The target was a chemoreceptor zinc-binding domain-containing protein from Caulobacter, or possibly one domain of it: MDLTEEAHAHARIYNELVDAVADKRQVDAAKLRADRQCNTGQWLHGPLQQRWAGNHTYLNCVEAHREFHQAAAEVADLINRGEYAEANRRLRNGNRLSMASSGLTTAFRRIRLALDTVTA

The starting binder was an antibody Fv, made of heavy-chain and light-chain variable domains: VH: EVQLVQSGAEVKKPGSSVKVSCKASGGTFDKAIISWVRQAPGQGLEWMGVIIPLIDTTNYAQKFQGRVTITADESTSTAYMELSSLRSEDTAVYYCAREDLSLIQRGFHYWGQGTLVTVSS VL: NFMLTQPHSVSESPGKTVTISCTRSSGSIGKLIAQWYQQRPGSAPTTVIYENSKRPSGVPDRFSGSIDSSSNSASLTISGLKTEDEADYYCQSHDFSKFIYVFGGGTKLTVL

Folding the sequences together gives this model.
């Protein structure tokens, strides 16, 4: 798993939401909320879970990833209701999504270190 | 602060089943790791199994495999432990215990008050 | 699987210091993270030490935890013993590779 590329992939979701607000486009909020369906989610809930289910570094990564998708889906819900000013406010630093993005980047760094150190 | 409140004491006949509930108040259930631990009269603590709702996963101590089922209902913040084919040796106080997924903090920081299950004819 | 072995009982006078050991049967104690629980008669256990040496809020600093690689054990030390410290004490850790939890057999502390 290339966790640097996964971090970039999740960062692109942020930019897609910014663009959707600007374009007043509908966004698939259910797809964004489905954290288990992205490449990261399939890895976390597939092969990694089988070996790491009791590991707190792993579980914190699963939680951080789910939180990111839920925060992104919350913004998508606002966009889909036409609440563009509020969606823009929620996209600013210090709000749920920006904090979830930082938390996910930290979690990816920690799990990469744990994989490299123990057995990877 | 998280509090764990368990269902009341039960008297059961051999061969029956018991289902004990553990309701969490305060905190989020998404970050819970819930274990069930029992203590027979005059004996030590015995871990029975765990549920991690975040990943929909359970694991059981070998001794209880096939007789114990641990479930959770996130909408009510309640975990359940069901023990089947009860014997007199299953007479014990049954505890639920919660680990906190907040970073760096391990261990059962929150315990239920315990549920006495008495198995007698 | 490994076991955590504790002495059956320990006793000491008020004001003195006691140490309760928790020895790992196989593998290195250094690969574990140990917790300690206090249980008074008729009550649920409460955490007195987590993550080898950390105290939850409200636990007095006379409770301390440590790891000793040479004896392959964790230890709970209680200084300035009080009669209220009379309880059963359990060490506990997690076997990460097998996703199971392990308790020590428990130690009865008597304060005379």
């Amino acid at each position: 798993m290339d966790l640097t590329e996964e971090a970039h992939a999740h960062a692109r979701i942020y930019n897609e939401l910014v663009d959707a607000v600007a374009d007043k486009r509908q966004v698939d909020a259910a797809k964004l909320r489905a954290d288990r369906q992205c490449n990261t989610g399939q890895w976390l809930h597939g092969p990694l879970q089988q070996r790491w289910a009791g590991n707190h570094t792993y579980l914190n990564c699963v939680e951080a990833h789910r939180e990111f998708h839920q925060a992104a889906a919350e913004v998508a819900d606002l966009i889909n209701r036409g609440e563009y000013a509020e969606a823009n406010r929620r996209l600013r630093n210090g709000n749920r999504l920006s904090m979830a993005s930082s938390g996910l980047t930290t979690a990816f760094r920690r799990i990469r270190l744990a994989l490299d150190t123990v057995t990877a | 602060e998280v509090q764990l409140v368990q269902s009341g004491a039960e008297v059961k006949k051999p061969g029956s089943s018991v289902k004990v509930s553990c309701k969490a108040s305060g905190g989020t259930f998404d970050k819970a790791i819930i274990s069930w631990v029992r203590q027979a009269p005059g004996q030590g603590l015995e871990w029975m199994g765990v549920i991690i709702p975040l990943i929909d996963t359970t694991n059981y101590a070998q001794k209880f495999q096939g007789r114990v089922t641990i479930t959770a209902d996130e909408s009510t913040s309640t975990a359940y432990m069901e023990l089947s084919s009860l014997r007199s040796e299953d007479t014990a106080v049954y505890y639920c215990a919660r680990e906190d997924l907040s970073l760096i903090q391990r261990g059962f920081h929150y315990w239920g008050q315990g549920t006495l299950v008495t198995v007698s004819s | 699987n490994f076991m955590l072995t504790q002495p059956h009982s320990v006793s000491e006078s008020p004001g003195k210091t006691v140490t309760i050991s928790c020895t790992r049967s196989s593998g290195s104690i250094g690969k574990l993270i140990a917790q300690w629980y206090q249980q008074r008669p008729g009550s649920a256990p409460t955490t007195v030490i987590y993550e080898n040496s950390k105290r939850p809020s409200g636990v007095p600093d006379r409770f301390s935890g440590s790891i000793d690689s040479s004896s392959n054990s964790a230890s709970l030390t209680i200084s300035g013993l009080k009669t209220e410290d009379e309880a059963d004490y359990y060490c506990q850790s997690h076997d990460f590779s097998k996703f199971i939890y392990v308790f020590g057999g428990g130690t009865k502390l008597t304060v005379l």

The site consisted of helical surface on either side of a short target loop, A53 to N55. The helix after that loop presented H56, the largely hydrophobic Y58, L59 and V62, and the charged E63 and R66, while the helix before it presented Q49. The heavy chain covered mainly the helices, and the light chain met the loop.

Residues are numbered sequentially along each chain, without an antibody numbering scheme. All structures and outcomes here were computed by a model, and none was measured.

## Candidate 1: light-chain F96L

Light-chain F96, in CDR-L3, rested against the target's W52, G54 and N55. With F96L, predicted binding was essentially unchanged, and the starting design remained the running best.

Leucine touched only G54. Elsewhere, heavy-chain D30 gained a salt bridge to target R66, and heavy-chain R106 a hydrogen bond to the G54 backbone. Either the ring's extra packing mattered little or these gains offset its loss.

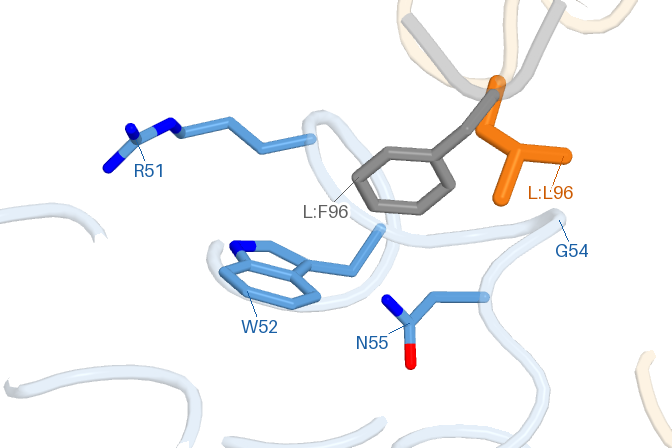
Light-chain F96L is shown with the old side chain in gray, the new one in orange, and target R51, W52, G54 and N55 in blue. These views use one predicted model apiece and draw its polar contacts as dashes; the text follows the consensus of the predictions, so the two can differ.

## Candidate 2: heavy-chain I33L

In CDR-H1, heavy-chain I33 lay against target H56 and L59, and I33L exchanged it for its isomer. The candidate ranked about level with the running best and was set aside.

Leucine kept L59 but lost H56, and the hydrogen bond from heavy-chain E99 to H56 also disappeared. The salt bridge between heavy-chain D30 and target R66 appeared again. Either aliphatic side chain seemed adequate for covering L59.

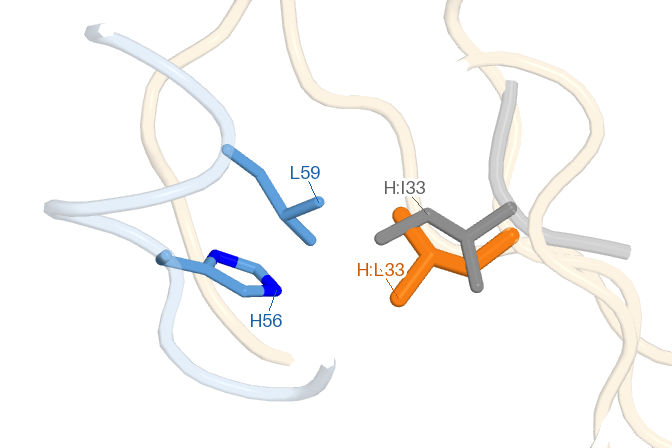
Heavy-chain I33L is shown beside target H56 and L59.

## Candidate 3: heavy-chain L101F

Heavy-chain L101, in CDR-H3, touched only target L59 before L101F put an aromatic ring in its place. The modelled interface improved, and this candidate became the running best.

Phenylalanine spread across target H56, L59, N60 and E63, and its backbone formed a hydrogen bond to N60. A broad, flat side chain probably suited this spot because it could span neighbouring turns of the helix. Heavy-chain K31 lost its contact with E63. Heavy-chain D30 paired with target R66, although that bridge had already appeared in candidates that ranked no higher.

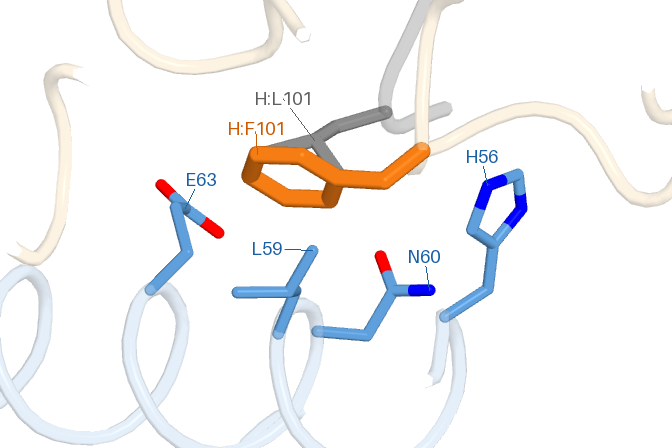
Heavy-chain L101F is shown with target H56, L59, N60 and E63.

## Candidate 4: heavy-chain R106L

In the running best, heavy-chain R106 of CDR-H3 leaned on target H56 and hydrogen-bonded to it. R106L removed its charge and polar tip. The ranking hardly moved, so arginine stayed.

Leucine still made contact with H56, without the hydrogen bond, and the bridge from heavy-chain D30 to target R66 was lost. Neither polar interaction appeared to be essential.

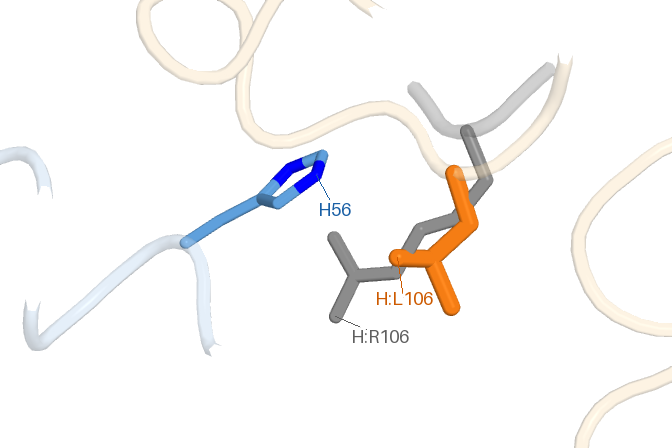
Heavy-chain R106L is shown next to target H56.

## Candidate 5: heavy-chain I55Y

Heavy-chain I55, in CDR-H2, sat among target Q49, A53, Y58, L59 and V62. The substitution I55Y gave a far poorer predicted binder and was dropped.

The model could not place this binder with confidence, so there were no reliable new contacts to interpret. One plausible explanation is that the space between the helices fitted a compact, branched side chain and could not accommodate tyrosine's long, rigid ring.

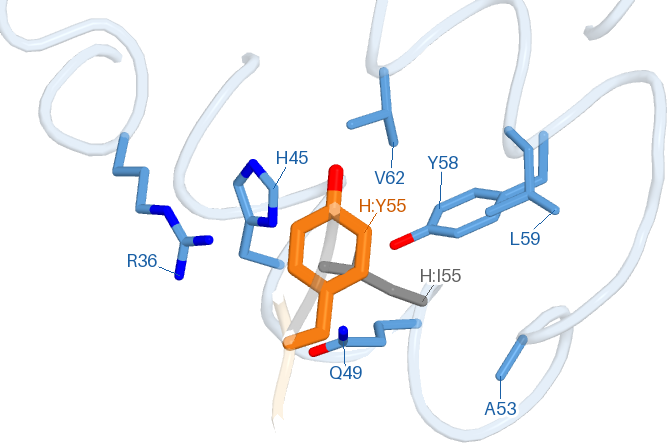
Heavy-chain I55Y is shown with target residues including Q49, A53, Y58, L59 and V62.

## Candidate 6: heavy-chain D30R

Heavy-chain D30, in CDR-H1, formed a salt bridge with target R66 but also lay near the negative charge of target E63. D30R reversed its charge. This candidate ranked higher and became the running best, carrying heavy-chain L101F with it.

Arginine formed a salt bridge with E63 and lay against R66, despite their shared positive charge. Heavy-chain K31 regained contact with E63, and the backbone of heavy-chain L54 gained a hydrogen bond to target R36. Both aspartate and arginine faced a mix of attraction and repulsion here, so the advantage may have come from arginine's reach and its flat guanidinium group, which can pair and pack at once.

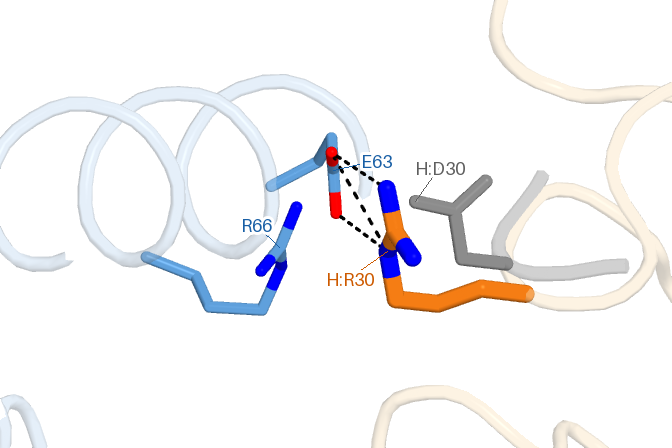
Heavy-chain D30R is shown with target E63 and R66.

## Candidate 7: heavy-chain F101T

The ring of heavy-chain F101 covered target H56, L59, N60 and E63, and F101T replaced it with a small, polar side chain. Predicted binding was greatly reduced, and phenylalanine was retained.

Threonine reached only L59, and the backbone hydrogen bond to N60 was gone. Heavy-chain S102 gained a backbone hydrogen bond to H56, and heavy-chain L103 settled against the same residue, but these contacts apparently could not replace the ring's coverage.

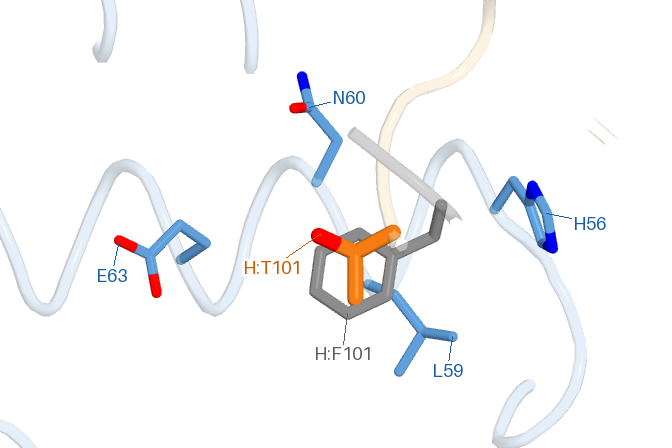
Heavy-chain F101T is shown against target H56, L59, N60 and E63.

## Candidate 8: heavy-chain I55M

I55M put a flexible, unbranched side chain where heavy-chain I55 met target Q49, A53, Y58, L59 and V62. The modelled interface deteriorated, and the running best stood.

Methionine kept most of those neighbours, trading A53 for target H45. Nearby hydrogen bonds were lost, from heavy-chain L54 to target R36 and from heavy-chain T57 to Q49, and light-chain F96 came away from target N55. Hydrophobic character alone seemed insufficient, perhaps because the longer side chain disturbed the seating of CDR-H2.

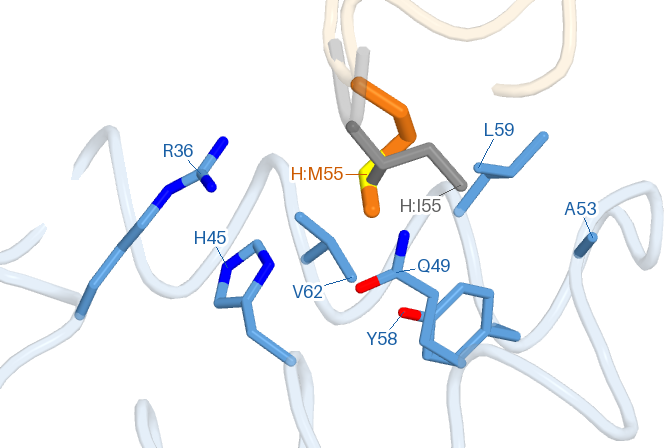
Heavy-chain I55M is shown with target residues including H45, Q49, A53, Y58, L59 and V62.

## Candidate 9: heavy-chain F101S

With F101S, serine replaced the heavy-chain ring that spanned target H56, L59, N60 and E63. By the model, this candidate was much less likely to bind, and it was not kept.

Like threonine, serine touched only L59 and lacked the backbone hydrogen bond to N60. Although that bond used no side-chain atoms of the binder, it may have depended on the ring to hold the loop in position.

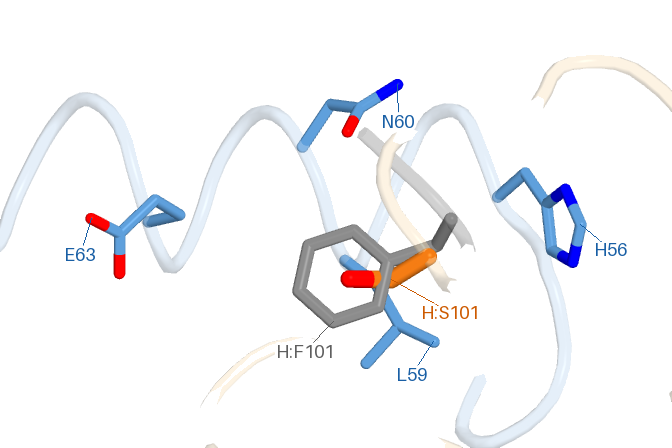
Heavy-chain F101S is shown alongside target H56, L59, N60 and E63.

## Candidate 10: heavy-chain Q105R

Heavy-chain Q105, in CDR-H3, only grazed target H56. Adding a positive charge through Q105R left predicted binding about the same, and the substitution was not carried forward.

Arginine was just as peripheral, which probably left its charge with little to do. Light-chain F96 lost its contact with target N55 at no evident cost.

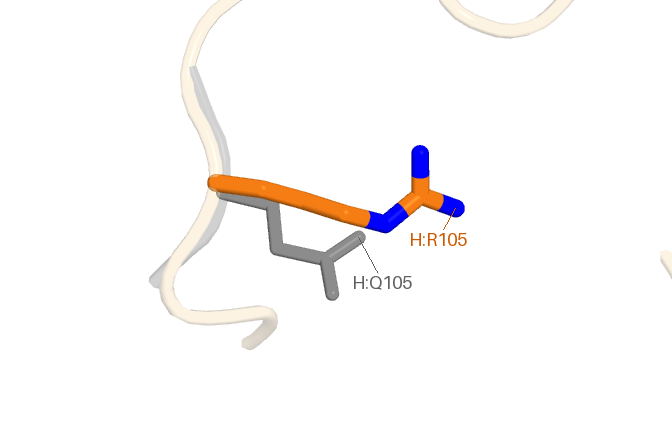
Heavy-chain Q105R is shown, with no target residue near enough to draw.

## Candidate 11: heavy-chain D100K

Heavy-chain D100, also in CDR-H3, made only glancing contact with target H56, and D100K switched it from negative to positive. The candidate ranked far lower, so aspartate stayed.

Lysine likewise made little contact with H56. Light-chain F96 lost target N55, but that had been harmless in candidate 10, so the contacts did not explain the result. Aspartate may have supported the shape or charge balance of the loop bearing heavy-chain F101.

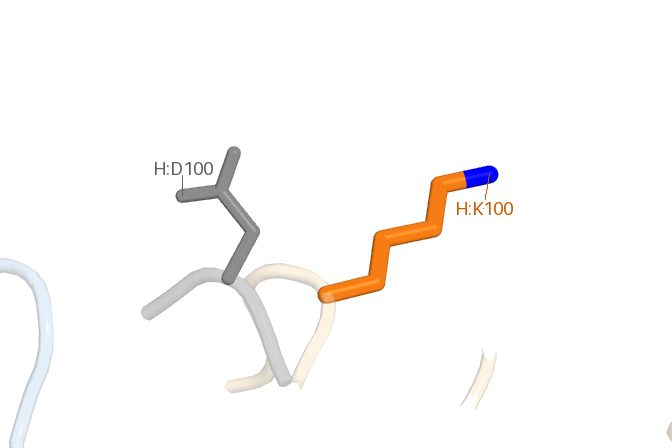
Heavy-chain D100K is shown with the old binder overlaid on the new pose and no target residue near enough to draw.

## Candidate 12: light-chain F99T

Light-chain F99, in CDR-L3, lay over A53 and G54 of the target loop. F99T swapped its ring for a small side chain with a hydroxyl group. The result was a better predicted binder, and F99T joined heavy-chain D30R and L101F in the running best.

Threonine touched only A53 and brought no new interaction, so the contacts offered no clear reason for the gain. A smaller, more polar residue may simply have sat more comfortably beside the loop's backbone.

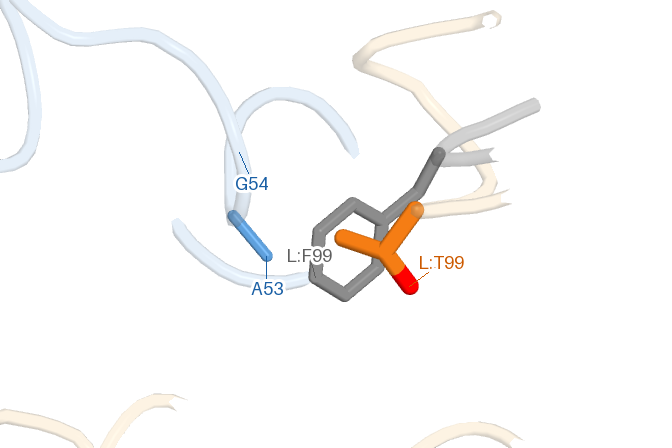
Light-chain F99T is shown with target A53 and G54.

## Candidate 13: light-chain F96Y

Light-chain F96 now met target G54 through a hydrogen bond between their backbones. F96Y added a hydroxyl to its ring. The modelled interface was about as good as before, and phenylalanine remained.

Tyrosine only brushed target G54 and N55, without the backbone bond. Together with the leucine variant, this suggested that the interface depended little on the exact side chain here.

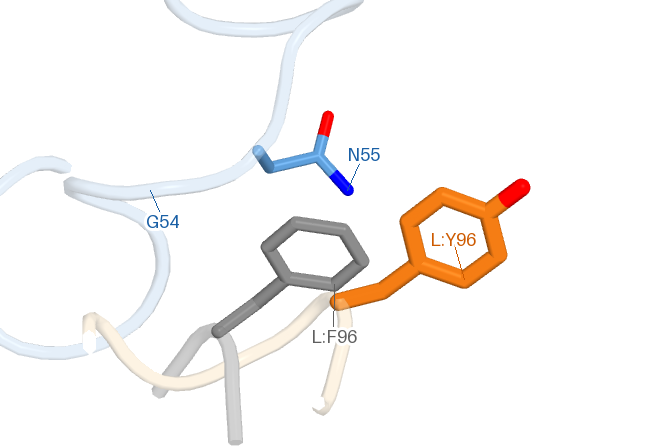
Light-chain F96Y is shown near target G54 and N55.

## Candidate 14: heavy-chain T57L

Heavy-chain T57, in CDR-H2, was hydrogen-bonded to target Q49. When T57L made the side chain wholly nonpolar, predicted binding was reduced, and the running best kept threonine.

Leucine lost the bond and made only faint contact with target Q49 and A53. A small hydroxyl-bearing residue was probably a better partner for glutamine's amide, and leucine supplied little packing in return.

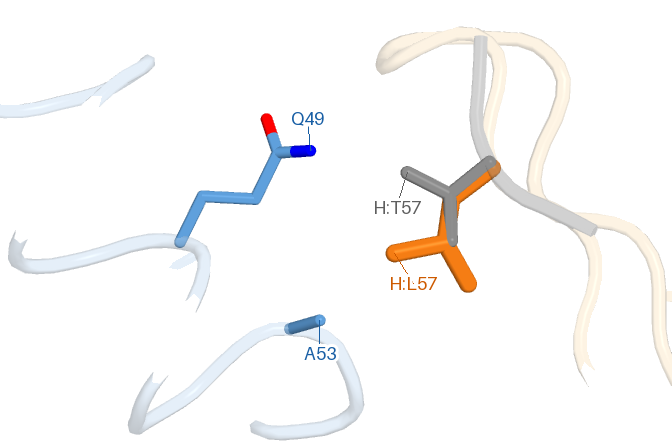
Heavy-chain T57L is shown beside target Q49 and A53.

## Candidate 15: heavy-chain R30K

Heavy-chain R30 rested against target E63 and R66 and formed a salt bridge with E63. R30K preserved its positive charge. The modelled interface deteriorated sharply, and arginine was retained.

Lysine made no bridge to E63 and scarcely reached R66. Charge alone therefore seemed not to account for arginine's advantage. Lysine is a little shorter and ends in a compact amine, which probably could not match the guanidinium group's broad contact.

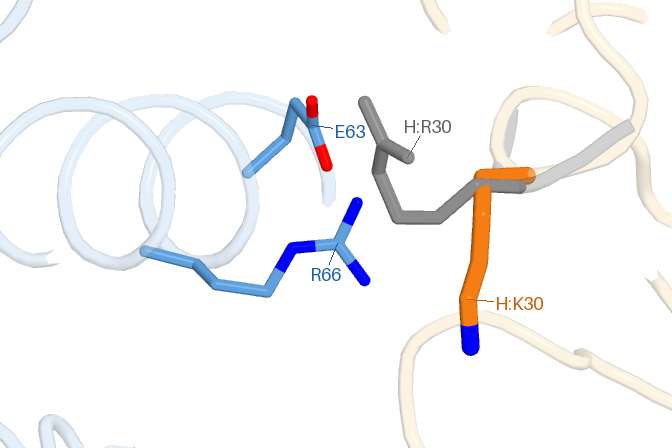
Heavy-chain R30K is shown with target E63 and R66.

## Candidate 16: heavy-chain L54V

In CDR-H2, heavy-chain L54 touched target V62 and E63, while its backbone hydrogen-bonded to target R36. L54V shortened the side chain. This candidate ranked lower and was set aside.

Valine kept E63 but lost both V62 and the bond to R36. Leucine's extra length was probably needed to reach the hydrophobic part of the helix.

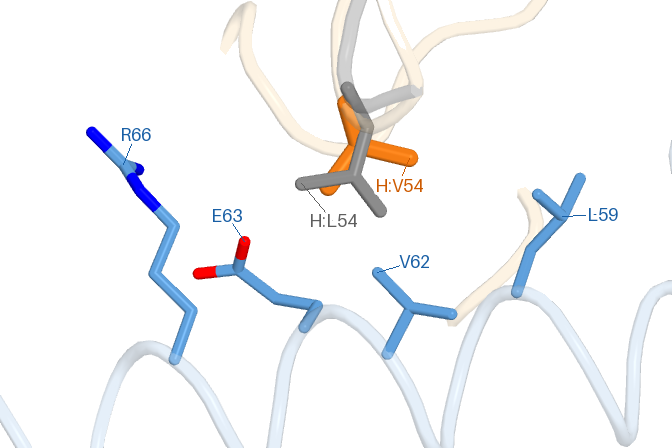
Heavy-chain L54V is shown with target L59, V62, E63 and R66.

## Candidate 17: heavy-chain F101N

F101N placed a polar amide where heavy-chain F101 covered target H56, L59, N60 and E63. The model judged this candidate far less likely to bind, leaving the running best as it was.

Asparagine made no lasting contact with the target, and a new backbone hydrogen bond from heavy-chain L103 to H56 did not compensate. As with threonine and serine, the likely problem was the loss of a broad nonpolar surface.

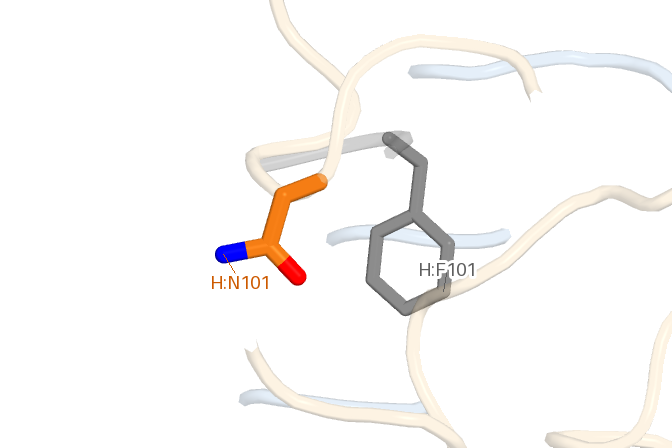
Heavy-chain F101N is shown with the old binder superimposed on the new pose and no target residue close enough to include.

## What the predictions favored

The best design overall was candidate 12, which combined heavy-chain D30R and L101F with light-chain F99T. It ranked far above the starting design, and its interface was predicted with confidence.

Its sequence was: VH: EVQLVQSGAEVKKPGSSVKVSCKASGGTFRKAIISWVRQAPGQGLEWMGVIIPLIDTTNYAQKFQGRVTITADESTSTAYMELSSLRSEDTAVYYCAREDFSLIQRGFHYWGQGTLVTVSS VL: NFMLTQPHSVSESPGKTVTISCTRSSGSIGKLIAQWYQQRPGSAPTTVIYENSKRPSGVPDRFSGSIDSSSNSASLTISGLKTEDEADYYCQSHDFSKTIYVFGGGTKLTVL

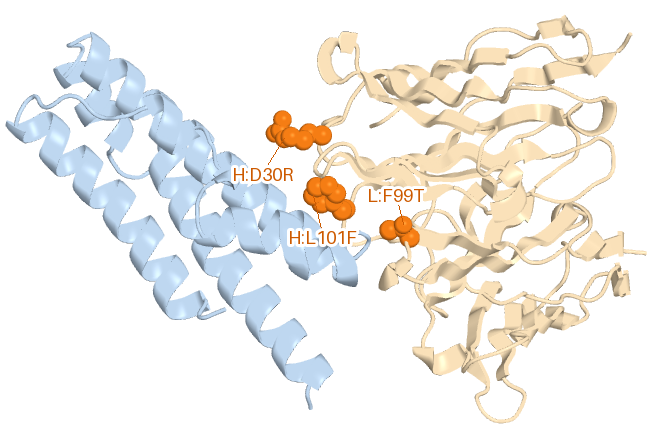
The whole final complex is shown with the target in pale blue, the binder in pale orange, and the side chains that differ from the start as orange spheres.

Against this target, the predictions favored a closely fitted hydrophobic core supplied by the heavy chain. It called for an aromatic ring at heavy-chain position 101 across target H56, L59, N60 and E63, a compact isoleucine at heavy-chain 55 between the helices, and a leucine at heavy-chain 54 long enough to reach target V62. Around that core, the model preferred arginine at heavy-chain 30 to pair with target E63, and threonine at heavy-chain 57 to hydrogen-bond with target Q49.

Beside the target loop, threonine was favored over phenylalanine at light-chain 99. Light-chain 96 and heavy-chain 33, 105 and 106 tolerated the substitutions tried.

The predictions weighed most heavily against small polar residues at heavy-chain 101, tyrosine at heavy-chain 55, and lysine at either heavy-chain 30 or 100, even though the aspartate at 100 hardly met the target. They also advised, less strongly, against heavy-chain I55M, L54V and T57L, each of which offered a nonpolar side chain but gave up part of the modelled fit.